User: The target is a transmembrane protein from Rhizobium, possibly a single domain of it: MRNILSSVGAAALLLSAVNSYAADLPAGAKKVTMEEFKAFADGKHVKVEILDLEKPLTADLVWSWKKGTITGKADVGGKMIDVKTKLTFRGDKACSNGKGEKPNCHFIYIDGDKFYEVRDDMKVHAISTVG

The starting antibody Fv is: VH: QVQLVQSGAEVKKPGASVKVSCKASGYTFTKYNMEWVRQAPRQGLEWMGEIVPKKDNTRLNQKFKDRVTMTRDTSTSTVYMELSSLRSEDTAVYYCARDDKRYGMIYWGQGTLVTVSS VL: DIVMTQTPLSLSVTPGQPASISCRSSQSLYYYFLSNLIYWYLHKPGQPPQLLIYEASKRASGVPDRFSGSGSGTDFTLKISRVEAEDVGVYYCMQFLQWPDTFGGGTKVEIK

The two are predicted to dock like this:
């Protein structure tokens, strides 16, 4: 069920401001360590679908532990954008940020040929298919 | 050479409708989205919406959703924007612009002045 | 809607001198691994708007290198290193991250 909430009042936040564009994690997906994630994805091309933005957002990316970057191209509502972000880690989370931005960090779950970037509320931010 | 040619200026009374055309040439019409942007006198630019010519899908600014319709004719490579229930504040120059993907709106029509007066 | 607030509302600039225009968004235009989705346009009366800068800092084809864009998150700047007579007009920032696409209120640049 889609819930669109503004941050207008504290009472609105008590409704657990579920992002109406986020998806649930599939039942078969397993949380992984950053070492397991590296073994799964390092240096590989992935096709990404972002799930918590209203505009359609897909990407073709490479996660590189050696370079400490995530690079490639994204399609945002029909507009192609270059991607170059810093890849870092915080405990069991993989993080990314652009120059001068705060890291955006997610847990990683894997199921088959896919990995899922998962928010603290357990909603899926992104699905990546390793190809 | 990409070119967008709009229909001519219109004078309308309040409550009427206006339909502005934008004929595209010099590219594959169905490969690019078309945007509509207007500017009222002494005001800024305002995005009205977009149409996806391949599927005839639209995304409209909710400010105008009940009053604006965007359509296209692929056989003539033309998009249309129709604004109904006109008010004096709808007096503006209306532009079509091709969404050039990564680069935003580079190619624009010449603009169509719509004047709404009693 | 993302609100784009431009300052100043107008500038009066001696030819050959620099100009600086600020644009602030009501929320960050940086979204997970994306560039900042902000664009700068110049609009002269009687002409359609002209793209100057895309993705915060990238100069559009044919735009002189005296124009530069910078910034991230919510704070963005367009600079003209040496204002020329042909640069007169109203400058607009525009965000493309979220529907509806929105423009700033405009900054009129004039020659003293």
């Amino acid at each position: 069920m889609r819930n669109i909430l503004s941050s207008v009042g504290a009472a609105a936040l008590l409704l657990s401001a579920v992002n109406s564009y986020a998806a649930d994690l599939p039942a078969g997906a397993k949380k992984v360590t950053m070492e397991e994630f590296k073994a799964f994805a390092d240096g590989k091309h992935v096709k990404v679908e972002i799930l918590d933005l209203e505009k359609p957002l897909t990407a073709d990316l490479v996660w590189s532990w050696k370079k400490g970057t995530i690079t490639g191209k994204a399609d945002v509502g029909g507009k192609m954008i270059d991607v170059k972000t810093k890849l870092t880690f915080r405990g069991d989370k993989a993080c990314s940020n652009g120059k001068g931005e705060k890291p955006n960090c997610h847990f990683i779950y894997i199921d088959g040929d896919k990995f899922y970037e998962v928010r603290d509320d357990m909603k899926v931010h992104a699905i990546s298919t390793v190809g | 050479q990409v070119q967008l040619v709009q229909s001519g200026a219109e004078v309308k009374k309040p409550g009427a409708s206006v339909k502005v055309s934008c004929k595209a040439s010099g590219y594959t019409f169905t490969k690019y989205n078309m945007e509509w942007v207007r500017q009222a006198p002494r005001q800024g630019l305002e995005w009205m919406g977009e149409i996806v010519p391949k599927k005839d899908n639209t995304r409209l600014n909710q400010k105008f959703k009940d009053r604006v319709t965007m359509t296209r004719d692929t056989s003539t490579s033309t998009v249309y924007m129709e604004l109904s229930s006109l008010r004096s504040e709808d007096t503006a120059v209306y532009y079509c612009a091709r969404d050039d993907k990564r680069y935003g709106m580079i190619y624009w029509g010449q603009g169509t002045l719509v004047t709404v007066s009693s | 809607d993302i609100v784009m607030t431009q300052t100043p509302l107008s500038l009066s600039v001696t030819p050959g001198q620099p100009a600086s225009i600020s644009c602030r968004s009501s929320q960050s235009l940086y979204y997970y691994f994306l560039s900042n989705l902000i664009y700068w346009y110049l609009h002269k009366p009687g002409q359609p708007p002209q793209l100057l800068i895309y993705e915060a800092s990238k100069r559009a084809s044919g735009v002189p290198d005296r124009f530069s864009g910078s910034g991230s998150g919510t704070d963005f700047t367009l600079k003209i290193s040496r204002v020329e007579a042909e640069d007169v007009g109203v400058y607009y920032c525009m965000q493309f991250l979220q529907w509806p696409d929105t423009f700033g209120g405009g900054t009129k640049v004039e020659i003293k």

Reply: All structures and outcomes here are model-based predictions, untested by experiment.

User: I number each chain sequentially, with H: and L: marking the binder's heavy and light chains and no prefix on target residues. For binding, is L:Y30S + L:Y32S an upgrade or a downgrade?

Reply: A large predicted upgrade, and this candidate becomes the parent for what follows. In CDR-L1, L:Y30 lies against G98 and E101 and hydrogen-bonds to the G98 backbone, whereas L:S30 bonds to E101. L:Y32 touches I50, N104, H106 and H125 and bonds to E117, whereas L:S32 meets only H125, with a hydrogen bond. Nearby, L:S35 gains a bond to E101. Small side chains may let the loop settle better than two bulky rings do, though neither mutation can take the credit alone.

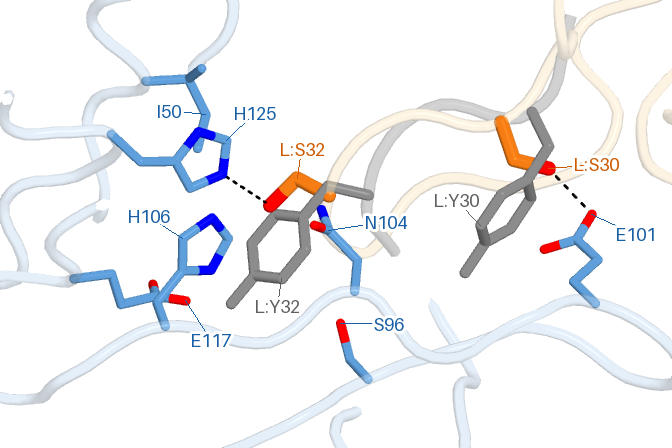
L:Y30S + L:Y32S near I50, E101, E117 and H125, with old side chains gray, new ones orange and target residues blue. Here and below, any dashes link polar atoms that lie close in one sampled model; the text goes by what most predictions agree on, which may be fewer bonds.

User: L:K58R + L:W99Y: good idea or bad idea for binding?

Reply: Bad idea; predicted binding drops, so the parent stays. In CDR-L2, L:K58 only grazes D82, while arginine forms a salt bridge with it. In CDR-L3, L:W99 covers E54, K55 and P56, but the smaller tyrosine misses P56. That lost packing may outweigh the new bridge.

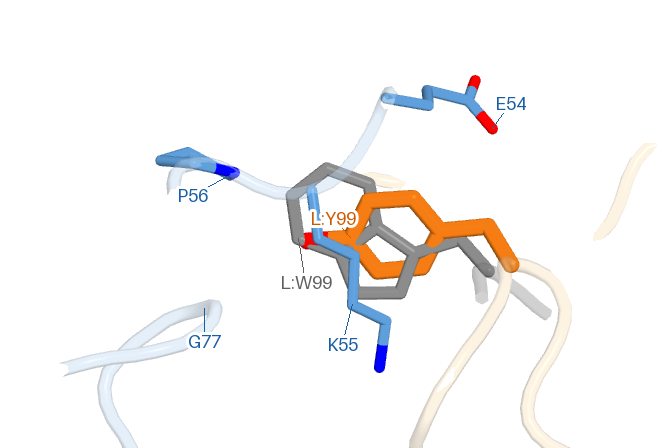
L:W99Y beside target residues E54, K55 and P56.

User: What happens to binding when the binder carries L:S32A + L:E55W?

Reply: It is predicted to stay level, and the parent is kept. L:A32 gives up serine's hydrogen bond to H125 for nonpolar contact with I50. In CDR-L2, L:W55 keeps glutamate's contact with I81 and adds D82. The mutations may each be neutral, or they may cancel.

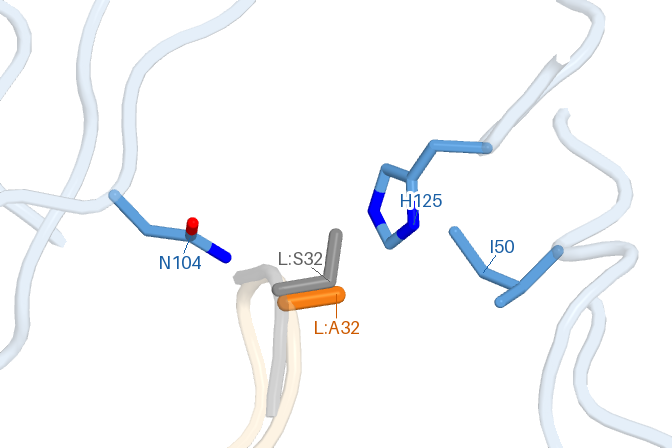
L:S32A with target residues I50, N104 and H125.

User: Rank H:R102D + L:S32T against the parent: which binds more strongly?

Reply: Neither; they look equivalent in the predictions, so the parent stands. In CDR-H3, H:R102 rests on M80 and forms a salt bridge with D82, but sits near the similarly charged K73. Aspartate only brushes M80, removing an attraction and a repulsion that may balance. L:T32 retains a hydroxyl and the hydrogen bond to H125.

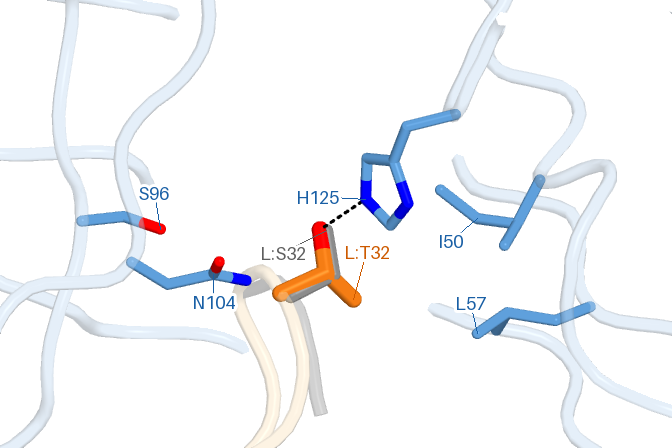
L:S32T among target residues I50, L57 and H125.

User: Is the L:S30K + L:W99T candidate an upgrade or a downgrade?

Reply: A large predicted downgrade, and it is dropped. L:K30 turns serine's hydrogen bond with E101 into a salt bridge, but L:S35 loses its own bond there. L:T99 hydrogen-bonds to E54 without replacing tryptophan's broad cover of E54, K55 and P56, and the binder shifts on the target. Losing the ring is a plausible cause, consistent with the tyrosine result, though both cases include a second mutation.

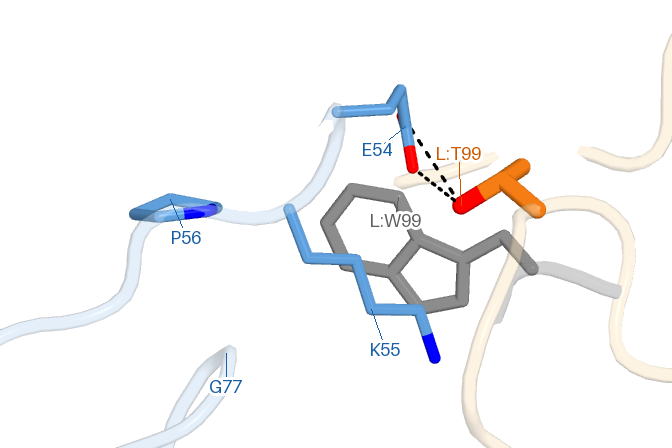
L:W99T next to target residues E54, K55 and P56.

User: H:D99Q + L:Y31H: good idea or bad idea?

Reply: Good idea; predicted affinity rises, and both mutations carry forward. In CDR-H3, H:Q99 replaces aspartate's salt bridge to K79 with a hydrogen bond. Backbone hydrogen bonds also appear from H:K101 to M80 and from H:Y103 to K79. In CDR-L1, L:H31 keeps tyrosine's bond to D52 and its packing against D52 and L53, while losing H125 and the bond to the D52 backbone. A better-seated heavy-chain loop could explain the gain, but the two effects cannot be separated.

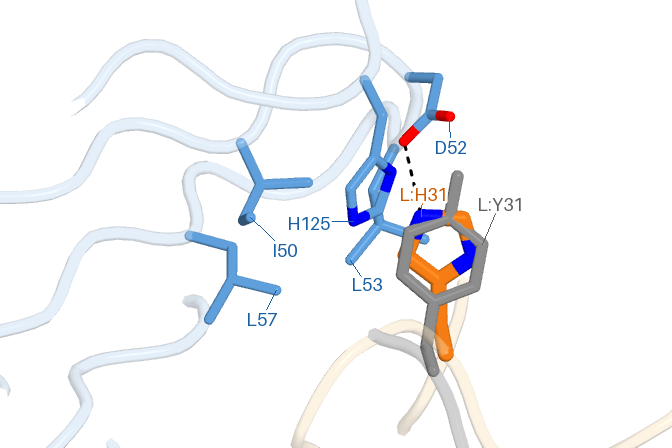
L:Y31H with target residues D52, L53 and H125.

User: What happens to binding with L:H31M + L:F96Q?

Reply: It is predicted to deteriorate sharply, so the parent remains. There, L:H31 bonds to D52, and L:F96 in CDR-L3 lies against V76 and K79. The candidate cannot be placed reliably on the target, so its contacts are unknown. Chemically, methionine cannot donate histidine's hydrogen bond and glutamine lacks phenylalanine's nonpolar face; either could matter.

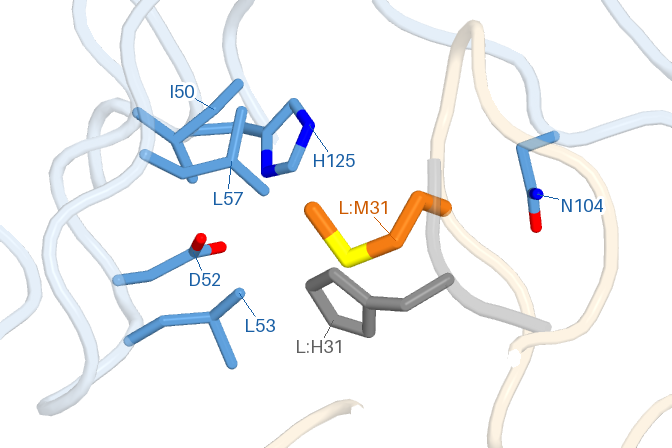
L:H31M with target residues I50, D52, L53 and H125.

User: Which binds more strongly, L:H31I + L:F96W or the parent?

Reply: The parent, by a wide predicted margin, and it stays. L:I31 still touches L53 but loses the bond to D52. L:W96 keeps the backbone bond to K55 and the contact with K79, but leaves V76. The hydrogen bonds from H:Q99, H:K101 and H:Y103 also vanish, suggesting that the disturbance spreads to the heavy chain.

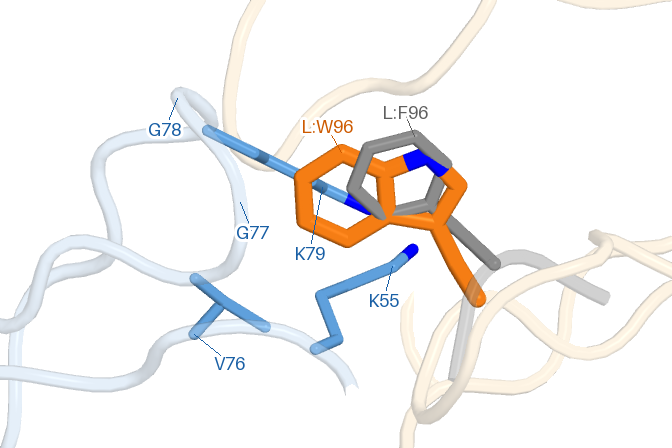
L:F96W near target residues K55, V76 and K79.

User: Is L:L34V an upgrade or a downgrade?

Reply: A predicted upgrade, giving a new parent. In CDR-L1, leucine touches L57, V76 and I81; the shorter valine keeps L57 and I81. Its neighbours adjust: L:H31 reaches H125, L:S32 reaches I50, and L:F33 trades L57, A59 and A74 for W63. This mutation comes alone, so the gain belongs to it, perhaps because a compact hydrophobic side chain lets the loop fit better.

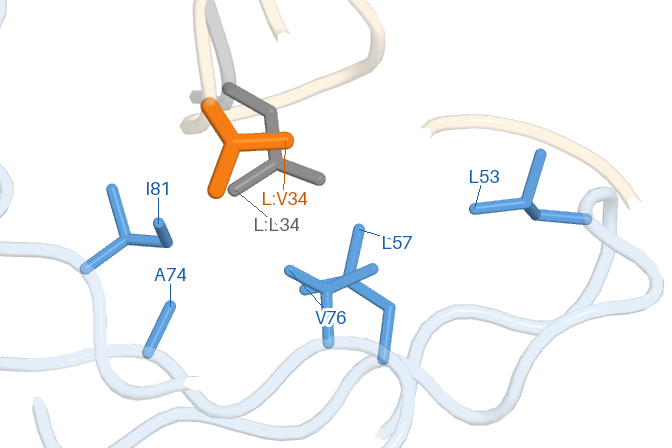
L:L34V among target residues L57, V76 and I81.

User: L:F96L + L:L97A: good idea or bad idea?

Reply: Bad idea; modelled binding falls steeply, and neither is kept. L:L96 holds on to K55 and K79 but loses V76. L:L97 rests against L53, which alanine scarcely reaches. Trimming both side chains probably leaves too little hydrophobic contact from CDR-L3.

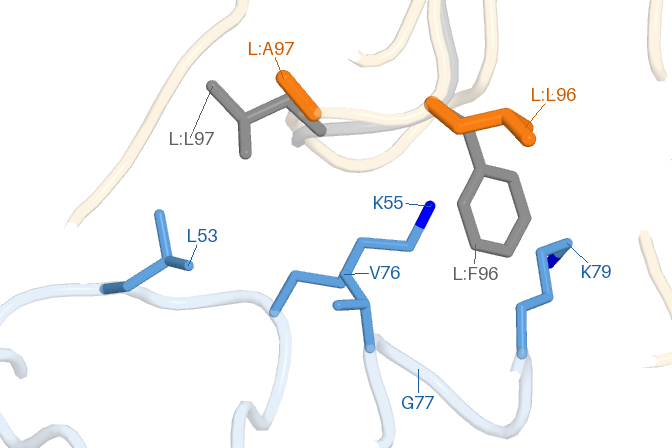
L:F96L + L:L97A with target residues L53, K55, V76 and K79.

User: What happens to binding with L:S32G?

Reply: It is expected to hold steady, leaving the parent unchanged. Serine touches I50 and bonds to H125, while glycine hardly meets either. Taken with alanine and threonine, this suggests that small size matters more here than the hydrogen bond.

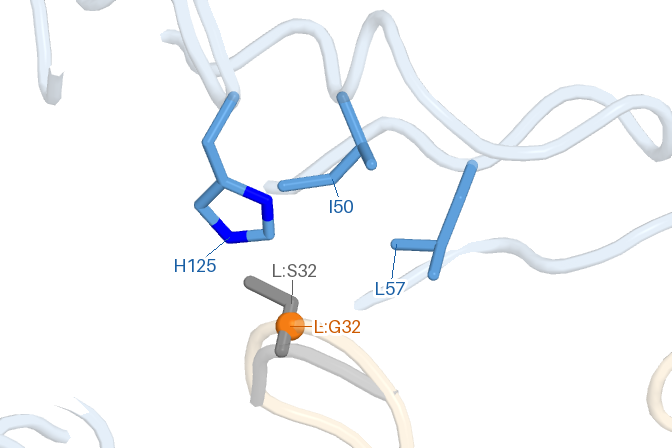
L:S32G beside target residues I50, L57 and H125.

User: Rank L:L37V + L:D101E against the parent.

Reply: Their predicted binding is about equal, so the parent is retained. In CDR-L1, L:V37 keeps leucine's contact with I81 but loses V76. In CDR-L3, the longer L:E101 preserves aspartate's salt bridge to K55. Each mutation conserves its position's chemistry, which may explain the tolerance.

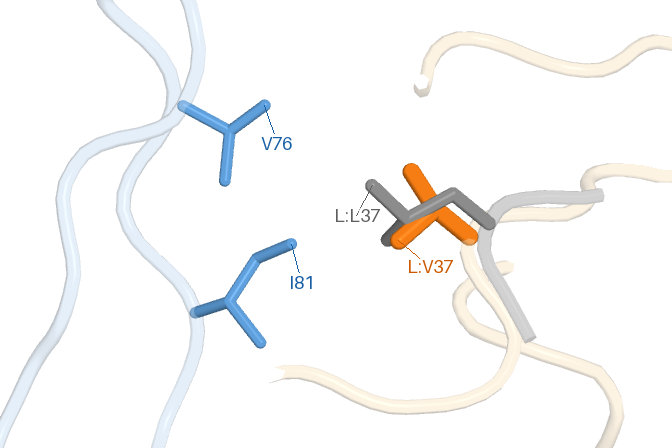
L:L37V with target residues V76 and I81.

User: Is H:R59H an upgrade or a downgrade?

Reply: Neither; it is a predicted sideways move and is not adopted. H:R59 in CDR-H2 forms a salt bridge with E54, while histidine makes no lasting target contact. The contacts do not explain why that loss costs so little.

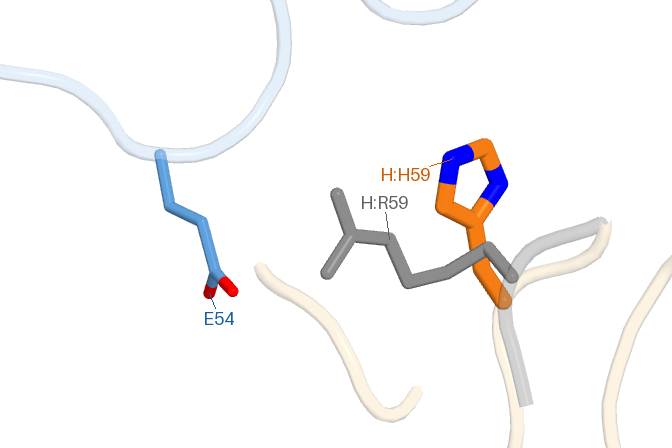
H:R59H with target residue E54.

User: L:V34Y + L:F96Y: good idea or bad idea?

Reply: Bad idea; computed binding drops a long way, and the parent stays. L:Y34 loses valine's hold on L57 and I81 and finds no stable partner. L:Y96 keeps phenylalanine's contacts and adds a hydrogen bond to the G77 backbone. Elsewhere, H:Y103 loses its bond to K79. Excess bulk at L:Y34 seems the likelier cause, though the pairing leaves that open.

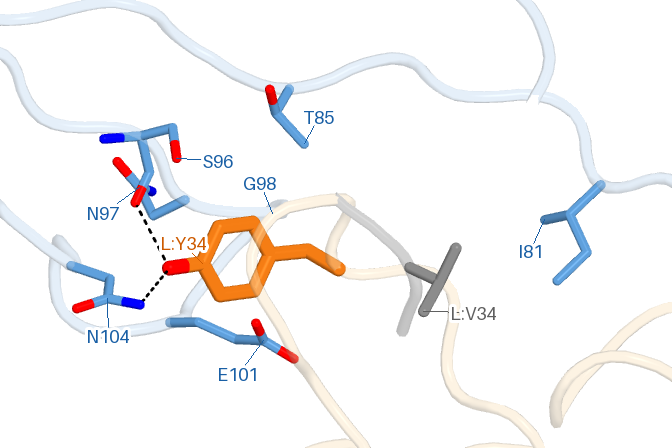
L:V34Y with target residues I81, T85, S96 and E101.

User: Which design comes out best overall?

Reply: The one carrying H:D99Q + L:Y30S + L:Y31H + L:Y32S + L:L34V. It is predicted to bind far better than the start, with a confidently modelled interface.

Its sequence is: VH: QVQLVQSGAEVKKPGASVKVSCKASGYTFTKYNMEWVRQAPRQGLEWMGEIVPKKDNTRLNQKFKDRVTMTRDTSTSTVYMELSSLRSEDTAVYYCARQDKRYGMIYWGQGTLVTVSS VL: DIVMTQTPLSLSVTPGQPASISCRSSQSLSHSFVSNLIYWYLHKPGQPPQLLIYEASKRASGVPDRFSGSGSGTDFTLKISRVEAEDVGVYYCMQFLQWPDTFGGGTKVEIK

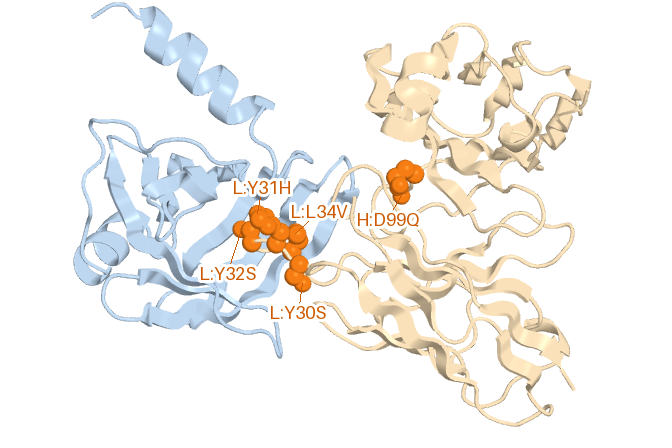
The whole final complex, with the target pale blue, the binder pale orange and side chains that differ from the start as orange spheres.

User: What does this target want from a binder?

Reply: The predictions favor a CDR-L1 with compact side chains around L:F33, whose ring meets the hydrophobic I50, L61, W63, I70 and V83. That means L:S30 bonding to E101, L:H31 bonding to D52, a small residue such as L:S32, and L:V34 against L57 and I81.

In CDR-L3 they favor substantial nonpolar side chains: L:F96 on V76 and K79, L:L97 on L53, and L:W99 across E54 to P56. Either L:D101 or L:E101 can pair with K55. In CDR-H3, the preferred design has neutral, polar H:Q99 at K79, with backbone bonds to K79 and M80.

They argue against crowding CDR-L1 with tyrosines, removing the hydrogen bond to D52, or replacing L:F96 or L:W99, although that evidence comes from paired mutations. An added salt bridge is no dependable substitute for lost packing.